# Minibinder against a bacterial PepSY domain-containing protein

Target sequence: MPDRTTLCVGDRIRLLAVPACDLAQREREIAAGNVNPNATATVIERIIANDPIVTIERVDKFGAAWFEVEFAEADGIHYHSLTILDDESWERLDP

Starting binder: PPPPAARARFRAARRGEGGRVSTHVQLRPGADAEEAADEFVYRLRRYGIEREEIRIVSVGDIKYVEFAAPVRDLAEVLAEVHRSPEVARVHVSV

Co-folded model of the target and the binder:
């Protein structure tokens, strides 16, 4: 099982899947009738479809590793910052 | 300060400098959204973000804190948001 606590700024990872918790949350939000169901699942699907390799941009003082993406949209630029989870949804790429 | 890549993106977005952008902060499961919102007010009021401008949205166990942030200060606002241990995802439309 991948361990996010070994990640450092500049490390590259490959996203393999949407985390199960984000998929479940999107389903809950759809069932609740939300117009904008959980964006995280959709963002990760888009990253994987386009280029699944992301770079760790920050490791905060609580030990969480973060990556960032932005997408050009018709209405502007959308920015997303996401933590890495301790699950099977990613793998580290060694330098 | 925000990551270097984030600063470059926010500089490019400053074309609408008087504008505000929607910021959606997804909290970690089990987070106290009222406490998180109060903490954000404390950190962000200098950017014109007051408690009544912050919305809390809950679906199941997941809570979101939502507010509009000035484009001109977005990098600083996001830096403050990322300092919170309760934050797991940040989504911004610029």
């Amino acid at each position: 099982m991948p361990d996010r606590t070994t990640l450092c700024v500049g490390d590259r990872i490959r996203l393999l899947a949407v985390p199960a918790c984000d998929l479940a949350q999107r389903e809950r939000e759809i069932a609740a009738g939300n117009v904008n169901p959980n964006a995280t699942a959709t963002v990760i699907e888009r990253i994987i479809a386009n280029d699944p390799i992301v770079t760790i941009e920050r490791v905060d003082k609580f030990g969480a590793a973060w990556f960032e993406v932005e997408f050009a949209e018709a209405d502007g630029i959308h920015y997303h910052s996401l933590t890495i989870l301790d699950d099977e949804s990613w793998e580290r790429l060694d330098p | 300060p925000p990551p270097p890549a984030a600063r470059a993106r926010f500089r490019a977005a400053r074309r609408g400098e008087g504008g505000r952008v929607s910021t959606h902060v997804q909290l970690r499961p089990g987070a106290d959204a009222e406490e998180a919102a109060d903490e954000f007010v404390y950190r962000l009021r200098r950017y014109g973000i007051e408690r009544e401008e912050i919305r809390i949205v809950s679906v199941g166990d997941i809570k979101y804190v939502e507010f509009a942030a000035p484009v001109r200060d977005l990098a600083e606002v996001l830096a403050e948001v990322h300092r919170s241990p309760e934050v797991a995802r940040v989504h911004v439309s610029v």

All structures and binding effects here were computed rather than measured.

## The edge strand and neighbouring loops

Y64F/L78A/A88Y was predicted to make the starting binder far less potent, and was dropped. Binder Phe64 lacked the hydroxyl for hydrogen bonds to target Glu29 and Asn38, and Ala78 no longer reached target Tyr79. The pose shifted, and binder Tyr88, on the edge strand, lost its backbone pairing with target Thr83.

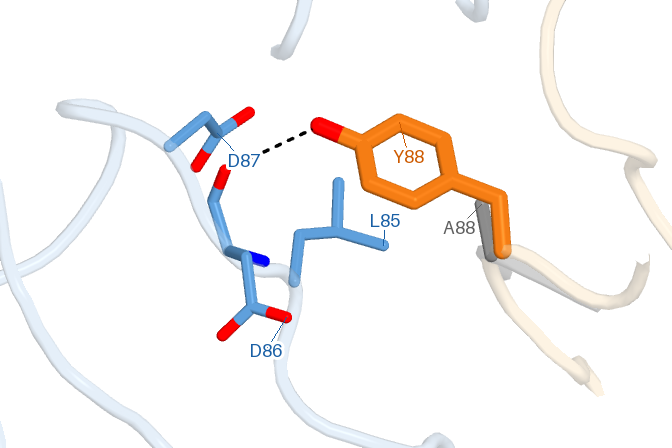
A88Y near target Leu85, Asp86 and Asp87, with the old binder laid onto the new pose (old side chain gray, new orange, target blue). The close-ups each come from a single predicted structure, whose polar contacts are dashed; only those that persist from model to model count as bonds in the text.

Predicted affinity increased following V59D/A88M, which became the current lead. Binder Asp59 traded packing against target Arg28 and Glu29 for a hydrogen bond to Asn34, plausibly suiting this polar patch. Binder Met88 kept the pairing with target Thr83 and reached Leu85. Either mutation could have been responsible.

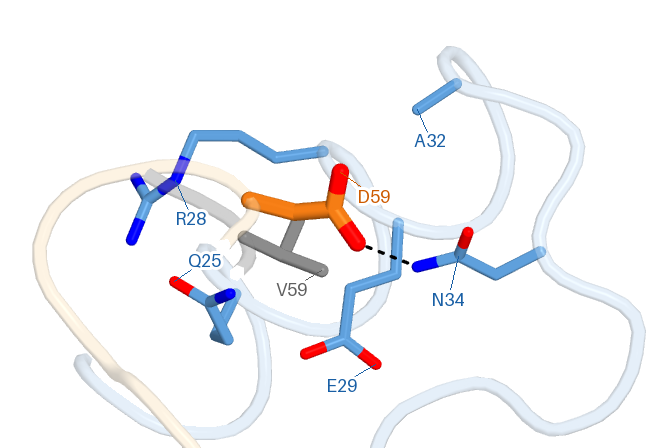
V59D beside target Gln25, Arg28, Glu29 and Asn34.

D61Q/Y64F/M88T lowered computed affinity relative to the current lead. Binder Gln61 settled against target Arg28, but Phe64 again gave up hydrogen bonds to target Glu29 and Asn38, and the shorter Thr88 missed target Leu85. The lost polar contacts may have mattered.

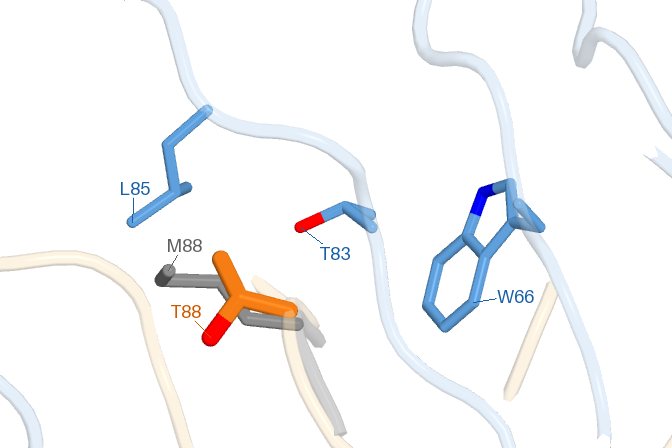
M88T beside target Trp66, Thr83 and Leu85.

In the prediction, P3F/M88S/V92I left binding about the same, and the lead stayed. Binder Phe3 gained contact with target Glu68, Tyr79 and Ser81, while Ser88 lost target Leu85. Binder Ser88 and Ile92 both kept their strand pairing, which uses backbone atoms. Gains and losses may have cancelled.

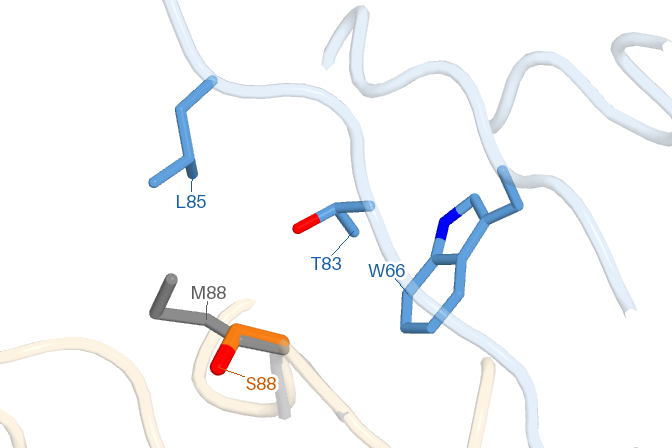
M88S beside target Trp66, Thr83 and Leu85.

Modelled affinity was reduced after R15Y/P85V. Binder position 15 had no stable contact either way, and Val85 lay against target Phe62 as proline had. The contacts offered little explanation, though removing proline can loosen a loop.

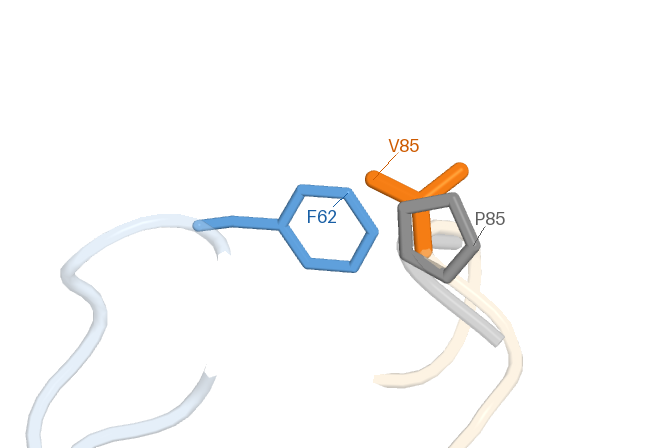
P85V beside target Phe62.

## The loop facing the target helix

F10L/I62F was predicted to make the binder more potent and became the current lead. Binder Leu10, in the first helix, still rested on target Tyr79. The broader ring of binder Phe62 covered target Cys21 as well as Gln25, and neighbouring Asp61 gained a backbone hydrogen bond to target Gln25 and a salt bridge to Arg28. A better-seated loop was a plausible cause, though neither mutation was tested alone.

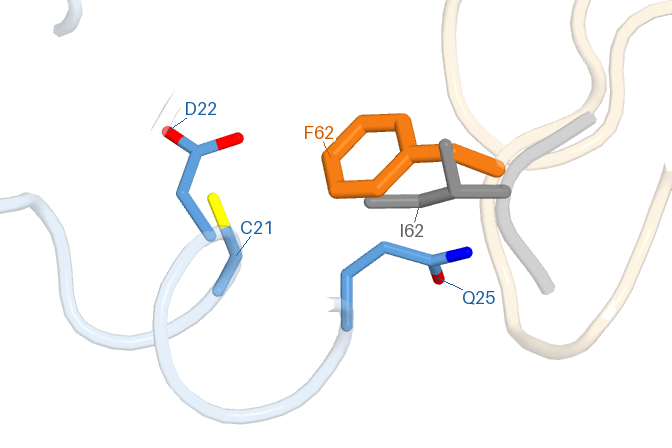
I62F beside target Cys21, Asp22 and Gln25.

Against this lead, predicted affinity decreased following Q26N/D61Y. Binder Asn26, one carbon shorter than glutamine, kept a hydrogen bond to target Thr40 but lost the one to Asp22. Uncharged binder Tyr61 only grazed target Arg28, giving up both the salt bridge and the bond to Gln25.

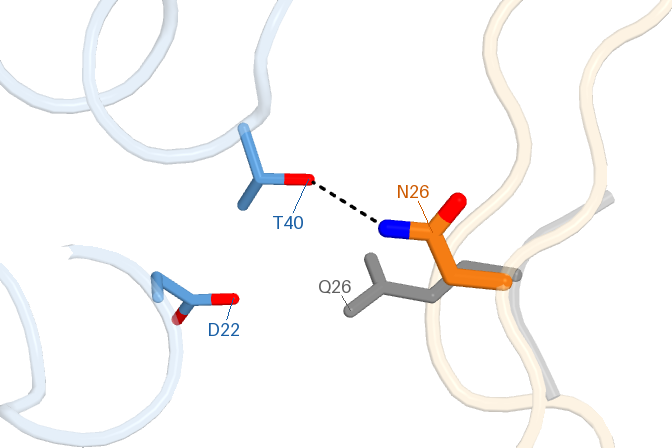
Q26N beside target Asp22 and Thr40.

D59T/M88P sharply lowered computed affinity, and the binder could not be placed reliably. Binder Asp59 had bonded to target Asn34, and Met88 had paired with target Thr83. Proline has no backbone NH and fits poorly in strands, so disrupted pairing was a reasonable suspicion.

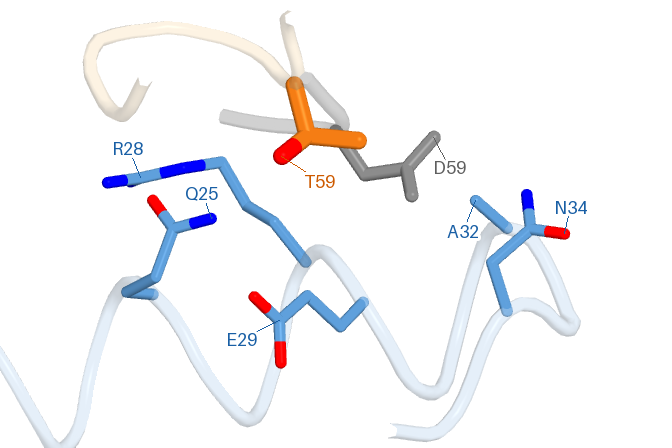
D59T near target Glu29, Ala32 and Asn34, with the variant laid onto the earlier design's pose.

D59N/F62P/V87S made predicted binding much weaker. Binder Asn59 lost the bond to target Asn34, and Pro62 lost its hold on target Cys21 and Gln25. Binder Asp61 also lost its salt bridge, suggesting that the whole loop was disturbed. Binder position 87 remained marginal to the interface.

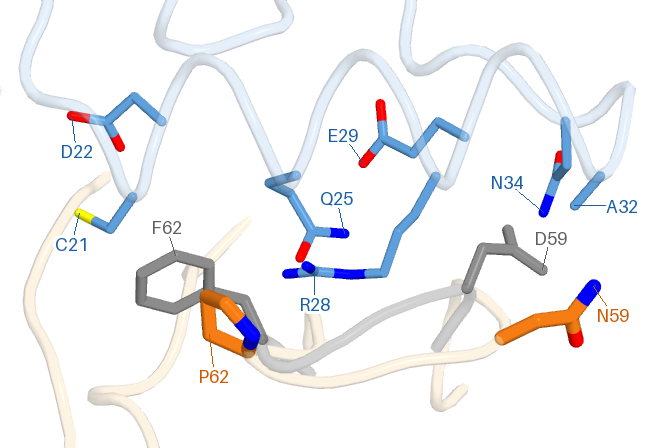
D59N/F62P beside target Cys21, Gln25, Arg28, Ala32 and Asn34.

## The sheet face and its borders

Modelled affinity was greatly reduced after R83P/H91Q. On the edge strand, binder His91 had hydrogen-bonded to target Thr40 and His80, whereas Gln91 only leaned on His80. Binder Pro83 touched target Lys61 but placed a helix breaker in the third helix. Either change could have been costly.

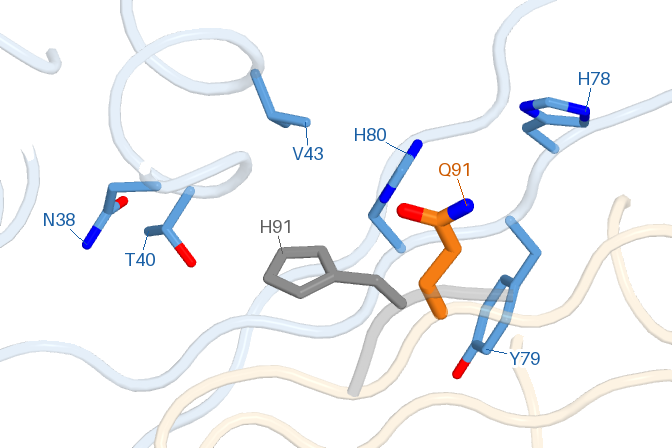
H91Q beside target Asn38, Thr40 and His80.

Q26N/D61Q was predicted to make the binder less potent. Binder Asn26 again fell short of target Asp22, and Gln61 made no lasting contact. Binder Asp59 took over the salt bridge to target Arg28, apparently without compensating, while Phe62 came away from target Cys21.

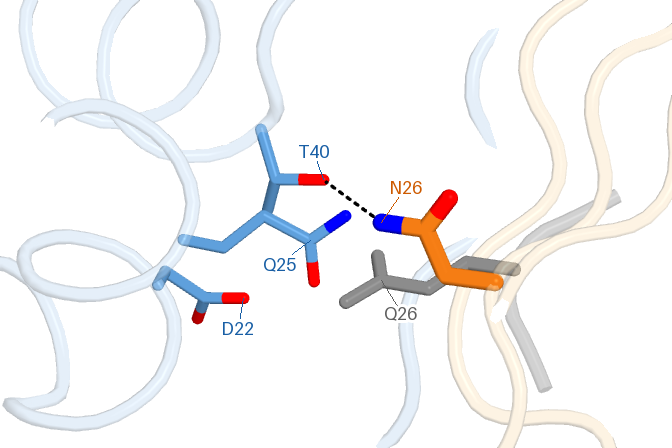
Q26N beside target Asp22, Gln25 and Thr40.

Predicted affinity decreased following S84T/P85V. Binder Thr84 had no consistent contact, Val85 only brushed target Phe62, and nearby binder His82 lost its hydrogen bond to target Ser81. Both variants carrying Val85 had fared worse, suggesting that proline helped shape this loop.

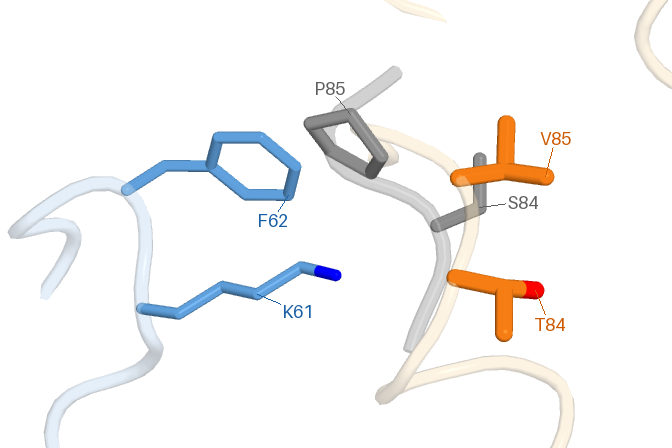
S84T/P85V beside target Lys61 and Phe62.

H24F/H82N/H91E lowered computed affinity severely, leaving no dependable pose. Binder His24 had been peripheral, but His82 had engaged target Arg58, Trp66 and Ser81, and His91 had bridged target Thr40 and His80. Losing two rings that both packed and hydrogen-bonded probably outweighed the change at position 24.

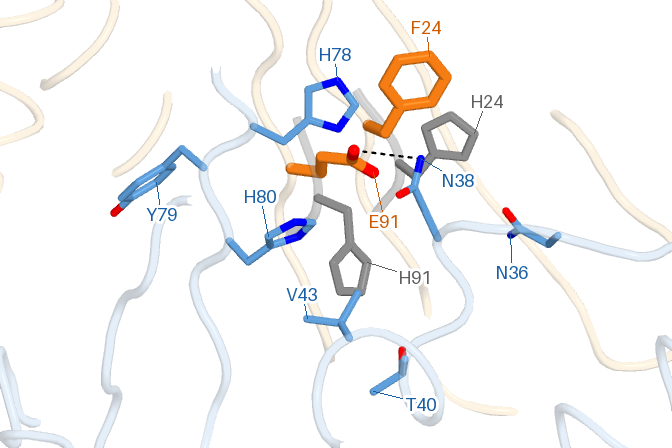
H24F/H91E near target Asn36, Asn38, Thr40 and His80.

In the prediction, A6S/F62H/L78I made binding weaker. Binder Ser6 added a hydrogen bond to target Glu68, and Ile78 stayed against target Tyr79. The smaller, more polar binder His62 kept target Gln25 but lost Cys21, consistent with a preference for a large hydrophobic ring there.

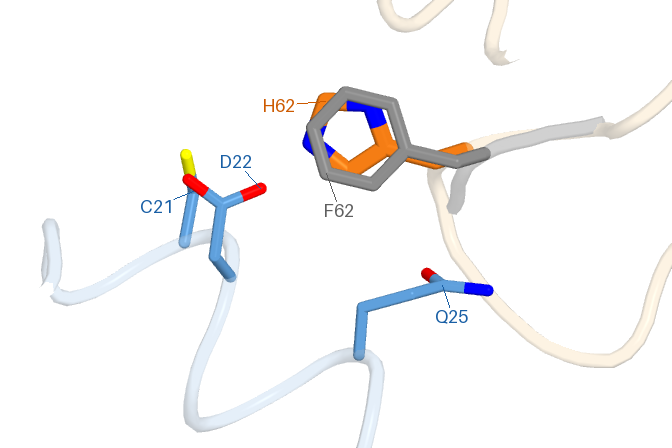
F62H beside target Cys21, Asp22 and Gln25.

## The chain ends and outer surface

Modelled affinity improved after P4S/Y64R/V94H, which became the current lead. Binder Ser4 hydrogen-bonded to target Glu68, where proline had made no stable contact. By then binder Tyr64 had been only loosely engaged, whereas Arg64 formed a salt bridge with target Glu29 and bonded to the Asn36 backbone. Binder His94 spread over target Asp75, Gly76 and Ile77. All three added contacts, so the credit could not be divided.

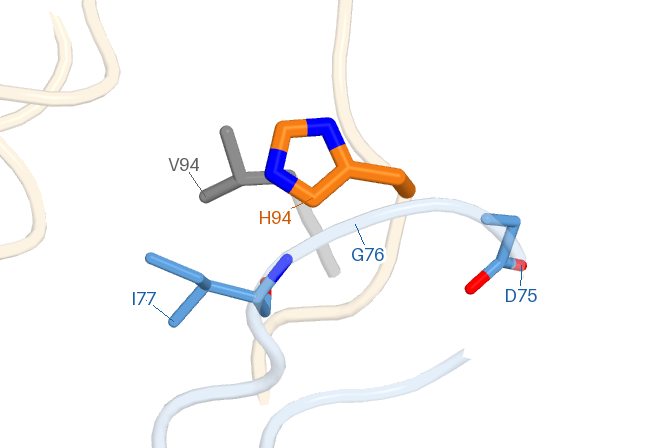
V94H beside target Asp75, Gly76 and Ile77.

S4P/M88A/H94V was predicted to leave the binder less potent than the new lead. These reversions removed binder Ser4's bond to target Glu68 and His94's contacts with target Asp75 and Gly76, while Ala88 still paired with target Thr83. Binder Arg64 was retained, so at least one of the three reverted side chains appeared to contribute.

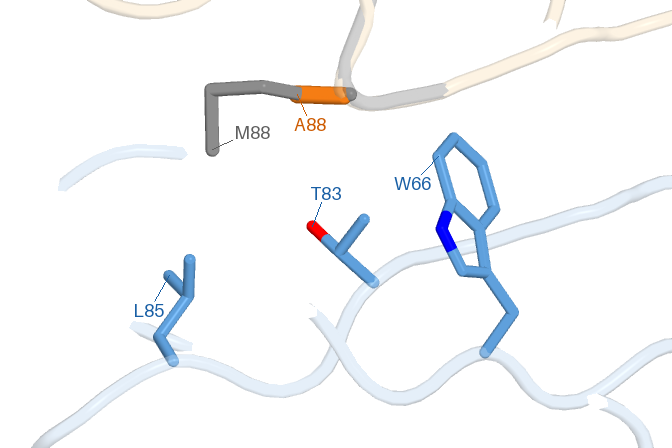
M88A beside target Trp66, Thr83 and Leu85.

Predicted affinity was roughly maintained following E53K/A79E, and the lead stayed. Neither binder position made a lasting target contact before or after, which probably explained why the charge changes were tolerated.

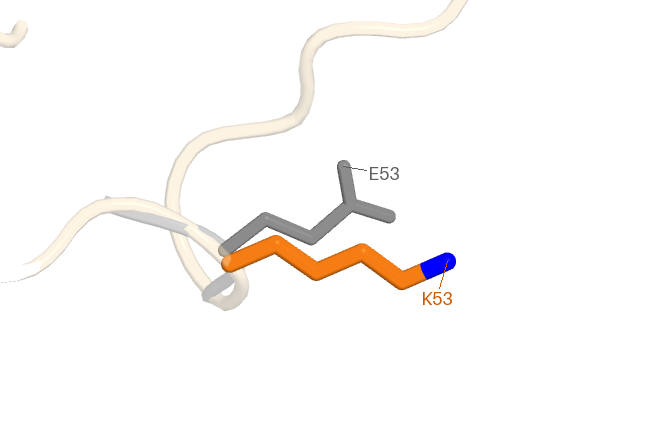
E53K, with no target residue close enough to be drawn.

## What the target wants from a binder

The best design carried P4S/F10L/V59D/I62F/Y64R/A88M/V94H and was predicted to bind far better than the starting binder.

Best design: PPPSAARARLRAARRGEGGRVSTHVQLRPGADAEEAADEFVYRLRRYGIEREEIRIVSDGDFKRVEFAAPVRDLAEVLAEVHRSPEVMRVHVSH

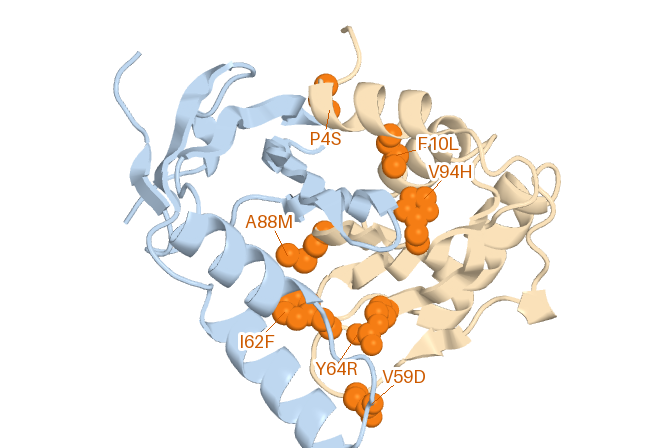
The whole final complex, with the target pale blue, the binder pale orange and side chains differing from the start as orange spheres.

The predictions favored an intact edge strand, with binder residues 88, 90 and 92 pairing with target Thr83, Ser81 and Tyr79. Along it, binder His91 bridged target Thr40 and His80, and Arg89 formed a salt bridge with target Asp22. Binder position 88 held methionine in the best design, although a variant with serine broke even.

Against the target helix, they favored aspartates at binder positions 59 and 61 near target Gln25 and Arg28, a hydrophobic ring at 62 over target Cys21, and arginine at 64 opposite target Glu29. Elsewhere, the favored binder had hydrophobic residues at 10 and 78 around target Tyr79, a hydrogen-bond donor at 4 for target Glu68, and histidine at 94 over target Asp75 to Ile77. It also retained Gln26, His82 and Pro85.

The predictions disfavored variants with proline at binder positions 62, 83 or 88, tyrosine at 88, phenylalanine at 64, asparagine at 26, or replacements for Asp59, Asp61, Pro85 or His91. Every variant combined several mutations, so these preferences for individual positions remain inferences.